# Reading a SPOR Domain Surface, One Replacement at a Time

Target, a SPOR domain-containing protein: MQHLKKERQEKAKPEQKEKTYDTGEYTQPANYGDVSMRSEEVEVVRGAIDHKAKYFIILGSFSVEDNANKLVRRLAKQGFAPNILRSPSGMYRVSGYYFNDERAARMEVDAIRKKYPEYDDLWLLIKK

Starting minibinder: MDEKKKRFLELTKEQVEELLKYAEDAEDDEDALAEMKNFLREVLGLTLKDLGMGNRKTAKERRKAMIEMLERLRKKKQ

A model of the two together, with the target as the first chain:
């Protein structure tokens, strides 16, 4: 089992936990990598979500809820804090983490892509 | 590499049609890719990166490339 050097594992709580990063006061890396961002009016279907949660890292989307549940189980074993959101089009979007800050979300996108090549094409959902 | 390409080429006609349906039916490029990714992982143990579609390509570009690849495969299986 590999250890993460970053503080992504800082104290897991029963509810979803926002990650915090030391982003530096005046520095914003210009290249957090290309990541698609989309704003959608979604409904939380699975998992407890902080009312302040705005940015969701989407690791999979499914038309059938049971398939979303399969990814949730895989993500939980990988150490994520998964949730399911339902899009206006009826898709079940599986999130690995959520944030109230875009910069924190983008930093986590970079970390996920480095550790998990299988999630290279993740994207960010902005919850309306 | 050869093993992963071989697995992809061995998809049945029905599986190719199912992937093409995922790729073509969704309005959203990300939604189309999501269904295709799930199928590839569950059935073949493959990622889009294994097929040459890493994060340098946009979702639209990946969707188009997958459709083209699947259409070629469909023709081979007539």
């Amino acid at each position: 089992m590999q250890h993460l050097k970053k503080e992504r594992q800082e104290k897991a709580k029963p509810e979803q936990k926002e990650k915090t990063y030391d982003t530096g006061e005046y520095t914003q890396p210009a290249n957090y990598g290309d990541v698609s961002m989309r704003s959608e009016e979604v409904e939380v279907v699975r998992g407890a979500i902080d009312h302040k949660a705005k940015y969701f890292i989407i690791l999979g989307s499914f038309s059938v809820e049971d398939n979303a549940n399969k990814l949730v189980r895989r993500l939980a074993k990988q150490g994520f804090a998964p949730n399911i959101l339902r899009s206006p089009s009826g898709m079940y979007r599986v999130s690995g983490y959520y944030f109230n800050d875009e910069r924190a979300a983008r930093m986590e996108v970079d970390a996920i892509r480095k550790k998990y090549p299988e999630y290279d094409d993740l994207w960010l959902l902005i919850k309306k | 590499m050869d093993e992963k390409k071989k697995r992809f080429l061995e998809l049945t006609k029905e599986q190719v049609e199912e992937l093409l349906k995922y790729a073509e039916d969704a309005e959203d490029d990300e939604d189309a890719l999501a269904e295709m990714k799930n199928f590839l992982r569950e059935v073949l143990g493959l990622t889009l990166k294994d097929l040459g579609m890493g994060n340098r390509k946009t979702a639209k570009e990946r969707r188009k490339a997958m459709i083209e690849m699947l259409e070629r495969l469909r023709k081979k299986k007539q």

The structures and the binding outcomes discussed here are both computed, with outcomes scored from the interfaces of predicted structures; nothing was measured in a lab.

## A34I + K37N

Q: Binder positions 34 and 37 both sit on helix 3. What happens when A34I enlarges a small side chain and K37N swaps a charged one for a neutral one?

A: This design ranks worse than the starting design, which stays the running best. In the starting design, A34 packs against the target's S61, and K37 forms a salt bridge with the target's D121. The model can't place the new version with confidence, so there are no new contacts to compare. A likely factor is that N37 has no positive charge to offer D121, though the bulkier I34 may matter too.

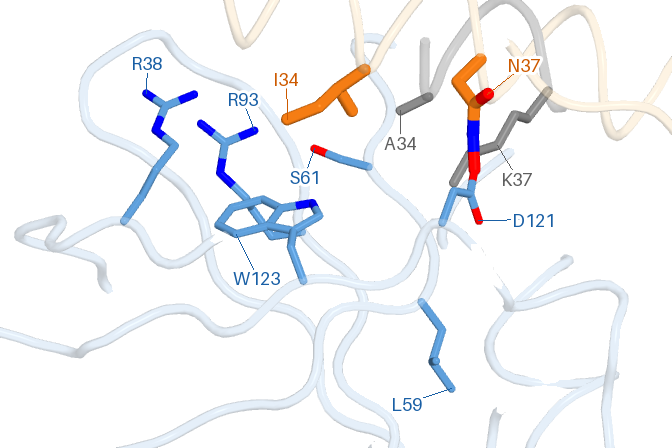
The A34I + K37N replacements, with old side chains in gray, new ones in orange and target residues, including S61 and D121, in blue. Each close-up shows one of several predicted models, with close polar atoms joined by dashes; a bond that most other predictions lack is treated as absent in the text.

## A34S + N38L

Q: Still working from the starting design, what do A34S, a small polar replacement, and N38L, a greasy one, do on helix 3?

A: The design ranks better and becomes the running best. Where A34 touched only S61, S34 packs on the target's G60, S61 and F62 and hydrogen-bonds to the backbone of S61. N38 packed on F62 alone; L38 reaches F62, N67 and K70. Elsewhere, binder E30 gains a salt bridge with R38, and binder R41 gains one with E118. The small hydroxyl of S34 and the greasy surface of L38 plausibly suit their neighbors, but the two were changed together, so neither can claim the gain.

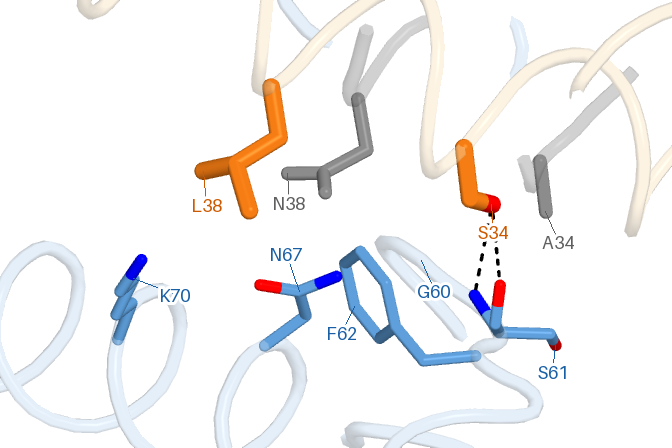
The A34S + N38L replacements beside target residues G60, S61, F62, N67 and K70.

## E35M + K49E + M66F

Q: The running best now carries S34 and L38. What follows when E35M puts a greasy side chain on helix 3, K49E reverses a charge in a loop, and M66F adds an aromatic ring on helix 4?

A: Predicted affinity increases by a large margin, and all three replacements are carried forward. E35 packed on the target's F62 and hydrogen-bonded to S63. M35 gives up those hydrogen bonds and packs on F62 and N67 instead. Position 49 stays at the fringe near P117, and position 66 has no lasting target contact before or after. The clearest local change is therefore at 35, where an uncharged, flexible side chain probably sits more comfortably against F62. That remains an inference, since no design tests M35 alone.

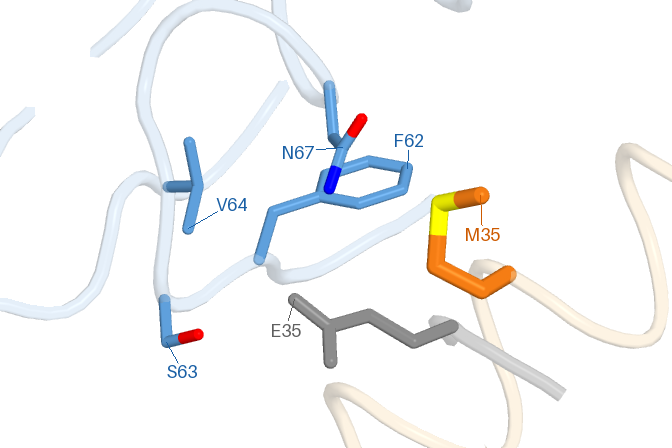
The E35M replacement beside target residues F62, S63, V64 and N67.

## E30N + L33F + R41A

Q: Three helix 3 positions change in the running best. E30N and R41A remove charges, while L33F exchanges one greasy side chain for a larger one. Does the design hold up?

A: It is predicted to be strongly deleterious, so the running best is unchanged. E30 had salt bridges with the target's R38 and R93; N30 has only a marginal contact with W123. R41 bridged E118 and packed on it and on R74, whereas A41 keeps just the R74 packing. Position 33 stays at the edge of D121 either way. The binder also shifts in its modelled pose. Losing two charged side chains that face opposite charges is a reasonable explanation, but the design can't divide the blame.

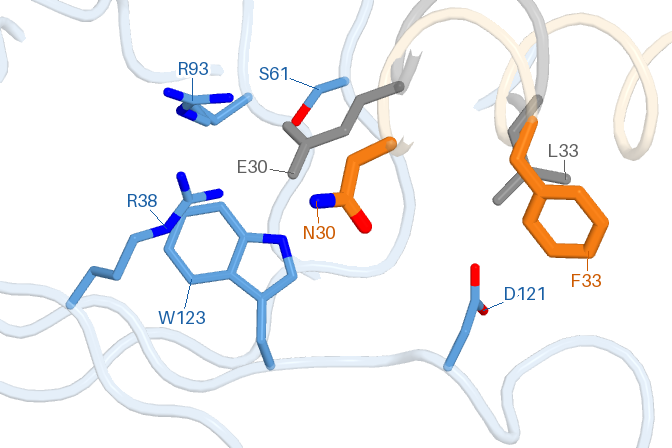
The E30N + L33F replacements beside target residues R38, S61, R93, D121 and W123.

## E30Q + M35F + K37N

Q: What if the charges go but polarity stays, with E30Q and K37N, while M35F trades a flexible greasy side chain for a rigid aromatic one?

A: Again the ranking is far lower, and the running best stands. Q30 keeps a hydrogen bond to the target's R38 and packs on W123, but the salt bridges with R38 and R93 are gone. F35 still packs on N67 yet loses F62. K37 had a salt bridge with D121 and a hydrogen bond to the backbone of E118; N37 only grazes E118. Polarity without charge seems a poor substitute at 30 and 37, although M35F may share the responsibility.

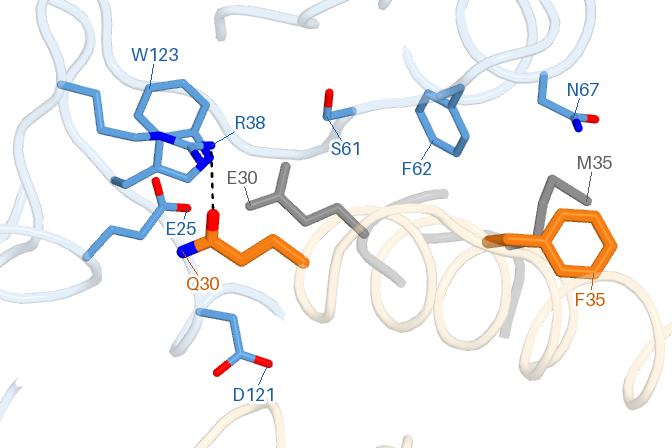
The E30Q + M35F replacements beside target residues that include R38, F62, N67 and W123.

## M35Q + E49L + R62H

Q: Here M35Q makes a greasy helix 3 position polar, E49L makes a charged loop position greasy, and R62H alters a basic residue on helix 4. How does the running best respond?

A: A large predicted loss follows, and none of the three is kept. In the running best, M35 packs on the target's F62 and N67, R62 forms salt bridges with D120 and D121, and E49 lies at the margin near P117. With the replacements, the model finds no arrangement it trusts. Q35 is about as long as methionine but polar, so it probably suits F62 less well; H62, usually uncharged near neutral pH, may also weaken the pairing with the aspartates.

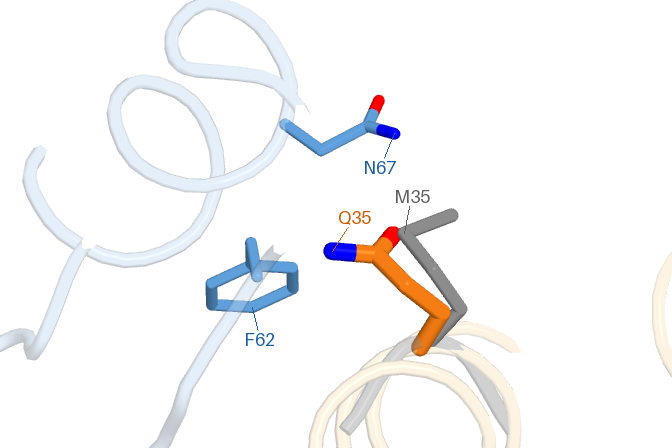
The M35Q replacement, laid onto the earlier design's pose, beside target residues F62 and N67.

## K37A + R41F + E42K

Q: Three charged residues on helix 3 change at once: K37A and R41F remove positive charges, and E42K turns a negative one positive. What is the effect?

A: The design ranks far worse, leaving the running best in place. K37 paired with the target's D121, R41 with E118, and E42 with R74. A37 and F41 can't form such pairs, and K42 would set like charge against R74. The new complex isn't modelled confidently, so this reading rests on the contacts that existed before. It does fit the simple idea that this stretch of helix relies on matching opposite charges.

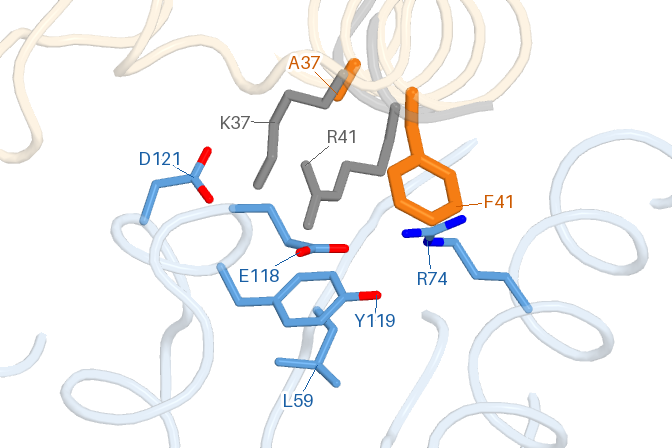
The R41F + K37A replacements, laid onto the earlier design's pose, beside target residues that include R74, E118 and D121.

## D31I + T47Y

Q: D31I replaces an acidic helix 3 residue with a greasy one, and T47Y places a large aromatic in a loop. Can the running best absorb both?

A: Predicted affinity decreases sharply, and the running best keeps D31 and T47. D31 packs on the target's F62 and S63 and hydrogen-bonds to S63, including its backbone. T47 packs on E118. No reliable placement emerges for the new design. Isoleucine's side chain can't hydrogen-bond, which offers one sensible reason, while the much larger Y47 could be another source of trouble.

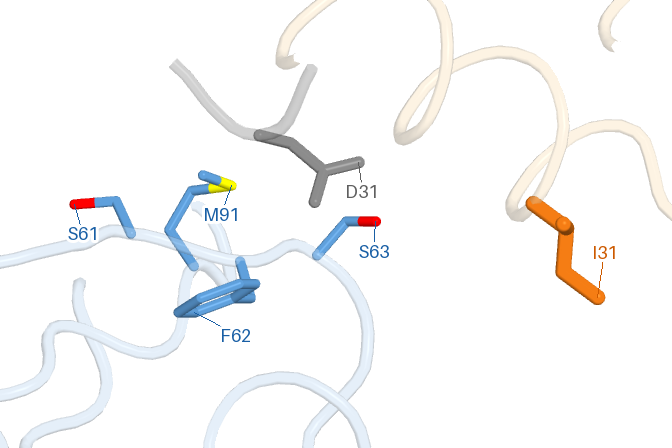
The D31I replacement, laid onto the earlier design's pose, beside target residues S61, F62, S63 and M91.

## D31H + R41M + E49K

Q: Suppose position 31 keeps a polar side chain through D31H, while R41M removes a charge and E49K reverses one in the loop. Is that gentler?

A: No, the design is predicted to be strongly deleterious and isn't adopted. H31 packs on the target's F62 and M91 but loses the hydrogen bonds to S63. M41 still packs on R74 but no longer bridges E118. There are gains as well: K49 packs on P117, and binder E30 hydrogen-bonds to S61 and W123 in a shifted pose. These don't make up for what is lost, perhaps because methionine can't replace arginine's charge beside E118.

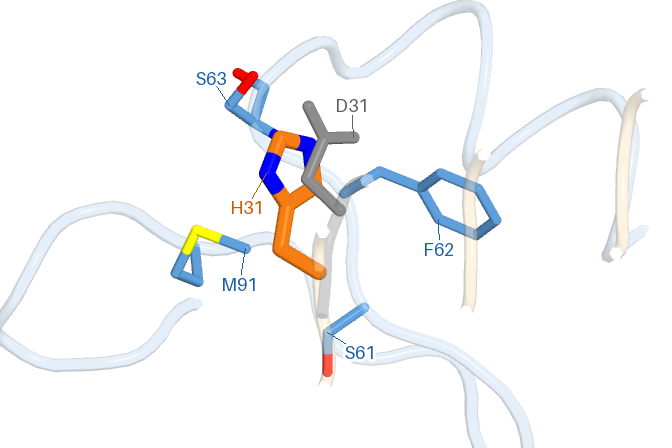
The D31H replacement beside target residues S61, F62, S63 and M91.

## Y22W + R41K + E42Y

Q: Y22W changes one aromatic for another on helix 2, R41K keeps a positive charge on helix 3, and E42Y drops a negative one. Where does that leave the design?

A: It ranks far lower than the running best, which remains as it was. Y22 is only marginally in touch with the target's N67, so it offers little explanation. R41 bridges E118, and E42 bridges R74. The modelled complex is too uncertain to show what K41 or Y42 does. Since K41 keeps its charge, the lost negative charge at 42 is a plausible contributor, but the design doesn't isolate it.

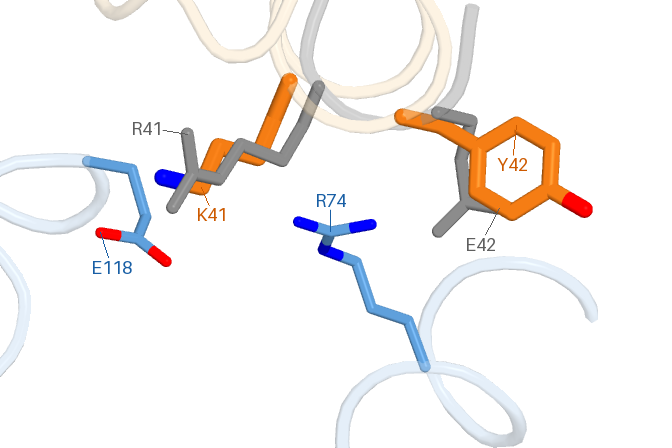
The R41K + E42Y replacements beside target residues R74 and E118.

## E30R + S34T + K37W

Q: Now E30R reverses a charge, S34T adds one methyl group, and K37W puts a large aromatic in place of a lysine, all on helix 3. What does the model predict?

A: A heavy predicted loss, so the running best carries on unchanged. E30 pairs with the target's R38 and R93, S34 hydrogen-bonds to the backbone of S61, and K37 pairs with D121. No trustworthy pose is found afterwards. R30 would bring positive charge toward two arginines, which is likely unfavorable. Threonine can still hydrogen-bond, so its part in the result is unclear.

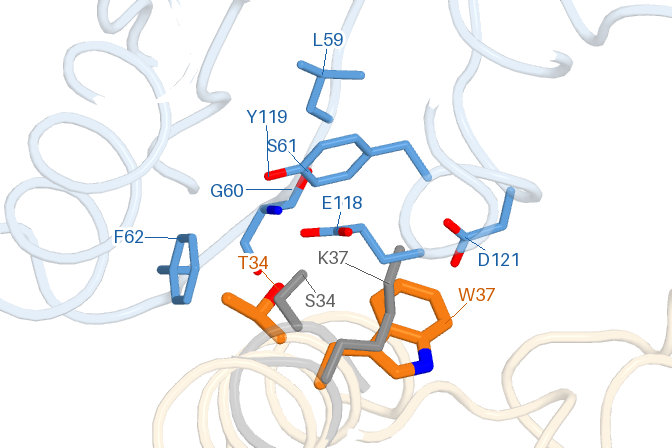
The S34T + K37W replacements, laid onto the earlier design's pose, beside target residues that include S61, F62, E118 and D121.

## E30A + L38M

Q: What if E30A trims position 30 to a methyl group while L38M exchanges one greasy side chain for another?

A: The design ranks far worse, and neither replacement is kept. A30 has only slight contact with the target's R38 and W123, in place of salt bridges with R38 and R93. M38 packs on F62, N67 and K70, where L38 packed on K70 and L71, so it is hardly short of contacts. Binder D28 even gains a salt bridge with R38 as the pose moves. The missing charge at 30 is the simplest explanation, though not a proven one.

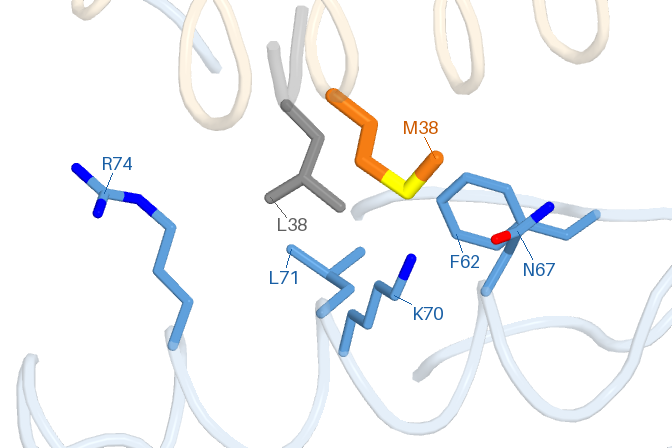
The L38M replacement beside target residues F62, N67, K70, L71 and R74.

## Y22T + E30Y + L38I

Q: Y22T shrinks a helix 2 side chain, E30Y puts an aromatic at position 30, and L38I reshapes a greasy residue. How does the running best compare?

A: The running best still ranks higher; this design is worse, though not by the widest of margins. Y30 packs on the target's S36, D121 and W123 but gives up the salt bridges with R38 and R93. I38 packs on F62 and N67 instead of K70 and L71, and T22 has no steady contact. The new packing at 30 may offset part of the lost charge pairing, but three simultaneous changes leave that open.

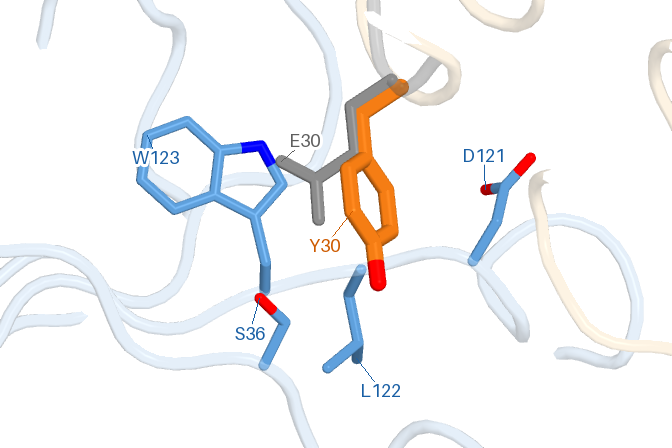
The E30Y replacement, with the old binder laid onto the new pose, beside target residues S36, D121, L122 and W123.

## D31S + S34G + L38E

Q: D31S and S34G shorten two helix 3 side chains, and L38E gives a greasy position a negative charge. What becomes of the design?

A: Predicted affinity falls steeply, and the running best is retained. D31 hydrogen-bonds to the target's S63, S34 to the backbone of S61, and L38 packs on K70 and L71. Once all three change, the model settles on no dependable pose. G34 has no side chain to form its bond, and E38 is a poor match for L71, even with K70 nearby. Either could contribute, as could glycine's tendency to loosen a helix.

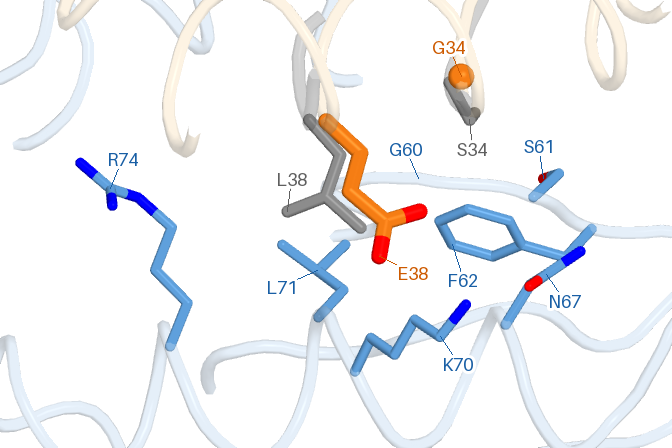
The L38E + S34G replacements, laid onto the earlier design's pose, beside target residues that include S61, F62, K70 and L71.

## K37H + E49L

Q: K37H keeps a nitrogen-bearing side chain on helix 3, and E49L makes the loop position greasy. Is that enough for the running best?

A: It isn't: the design ranks far worse and is set aside. K37 forms a salt bridge with the target's D121 and hydrogen-bonds to the backbone of E118, while E49 has only peripheral contact with P117. The new interface can't be modelled with confidence. Histidine is shorter than lysine and mostly uncharged near neutral pH, so a weaker partnership with D121 is a fair inference.

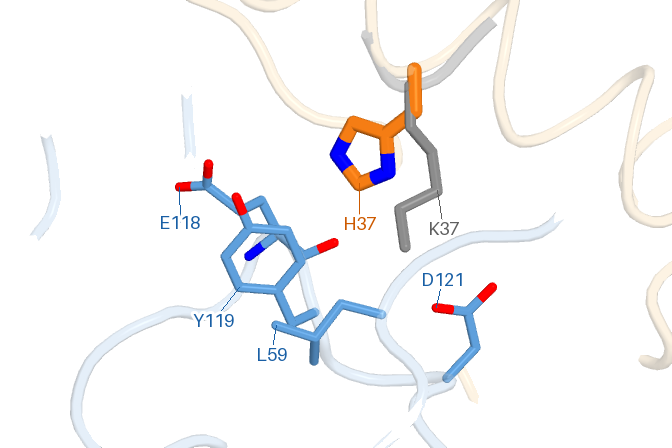
The K37H replacement, laid onto the earlier design's pose, beside target residues L59, E118, Y119 and D121.

## D28E + N55M

Q: Two loop positions change here. D28E lengthens an acidic side chain, and N55M replaces a polar one with a greasy one. Does the ranking move?

A: Hardly at all. The pair is predicted to be neutral, and the running best stays in place. D28 packs on the target's M91, a contact E28 doesn't hold, while position 55 has no steady contact either way. Binder L38 gains packing on F62 and binder E49 on P117. The modest loss and gains may simply balance, which suggests that the M91 contact isn't essential.

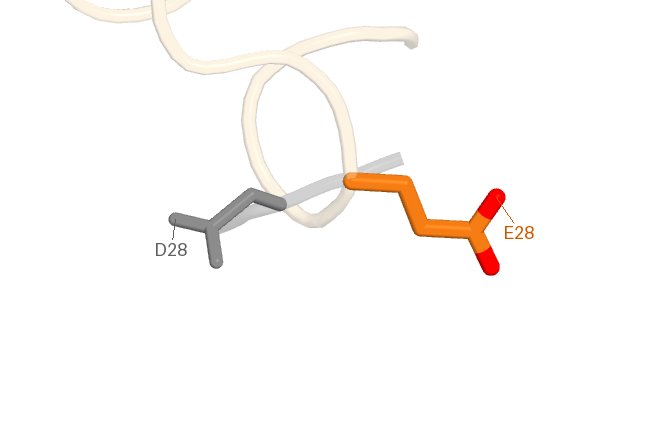
The D28E replacement, with the old binder laid onto the new pose and no target residue close enough to be drawn.

## L33R + K37R + R62Y

Q: L33R adds a positive charge to helix 3, K37R preserves one, and R62Y removes one from helix 4. What does this do to the running best?

A: The design ranks far worse, so the running best stands. Yet many contacts look healthy. R33 gains a salt bridge with the target's D121, and R37 keeps its own with D121 while hydrogen-bonding to the backbones of L59 and E118. Y62 retains a hydrogen bond to D120 but loses the salt bridges with D120 and D121. That loss may matter, but the contacts as a whole don't explain so large a drop.

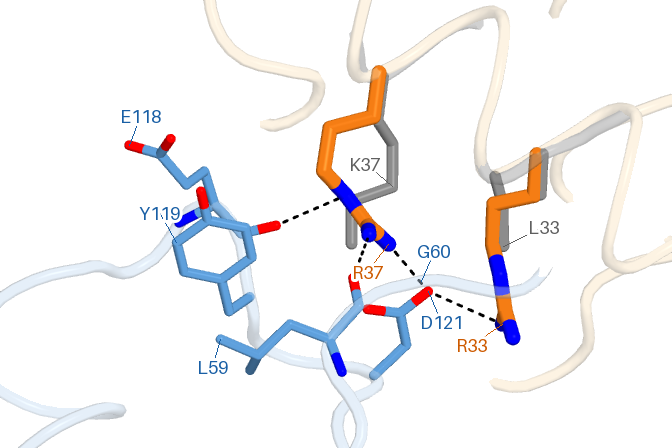
The K37R + L33R replacements beside target residues L59, G60, E118, Y119 and D121.

## The best design and what this target wants

The overall best is the design carrying A34S + N38L + E35M + K49E + M66F, which ranks far better than the starting design.

Final minibinder: MDEKKKRFLELTKEQVEELLKYAEDAEDDEDALSMMKLFLREVLGLTLEDLGMGNRKTAKERRKAFIEMLERLRKKKQ

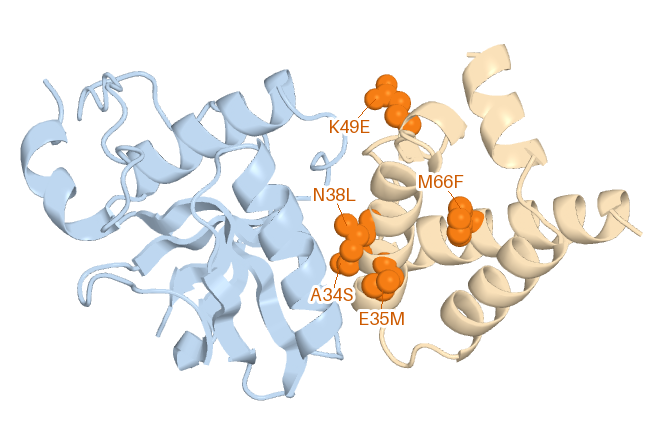
The whole final complex, with the target in pale blue, the binder in pale orange, and the side chains that differ from the start as orange spheres.

The predictions favor a binder that lays helix 3 across the target with greasy and charged side chains each in their place. Around the target's F62, N67, K70 and L71, they favor flexible, uncharged side chains: M at 35 and L at 38. Designs with F or Q at 35, or with M, I or E at 38, all rank lower, but always alongside other changes. Between these positions and the target's S61, a small S at 34 is favored, while designs with I, T or G there do worse.

Charge should oppose charge. The favored arrangement has E30 facing the target's R38 and R93, E42 facing R74, R41 facing E118, and K37 with R62 facing the acidic D120 and D121. Every tested design that alters 30, 37, 41, 42 or 62 ranks lower, including some that preserve the charge, such as K37R and R41K. Charge alone is therefore not a guarantee, and the shared changes keep the individual effects uncertain. D31, which hydrogen-bonds to S63, is also best left alone on present evidence.

The predictions advise against reversing or neutralizing these charges, and against crowding position 34. Positions 28 and 55 look more tolerant, at least for the one pair tried. Positions 49 and 66 have little or no contact with the target in the final model, so their part in the improvement remains unresolved.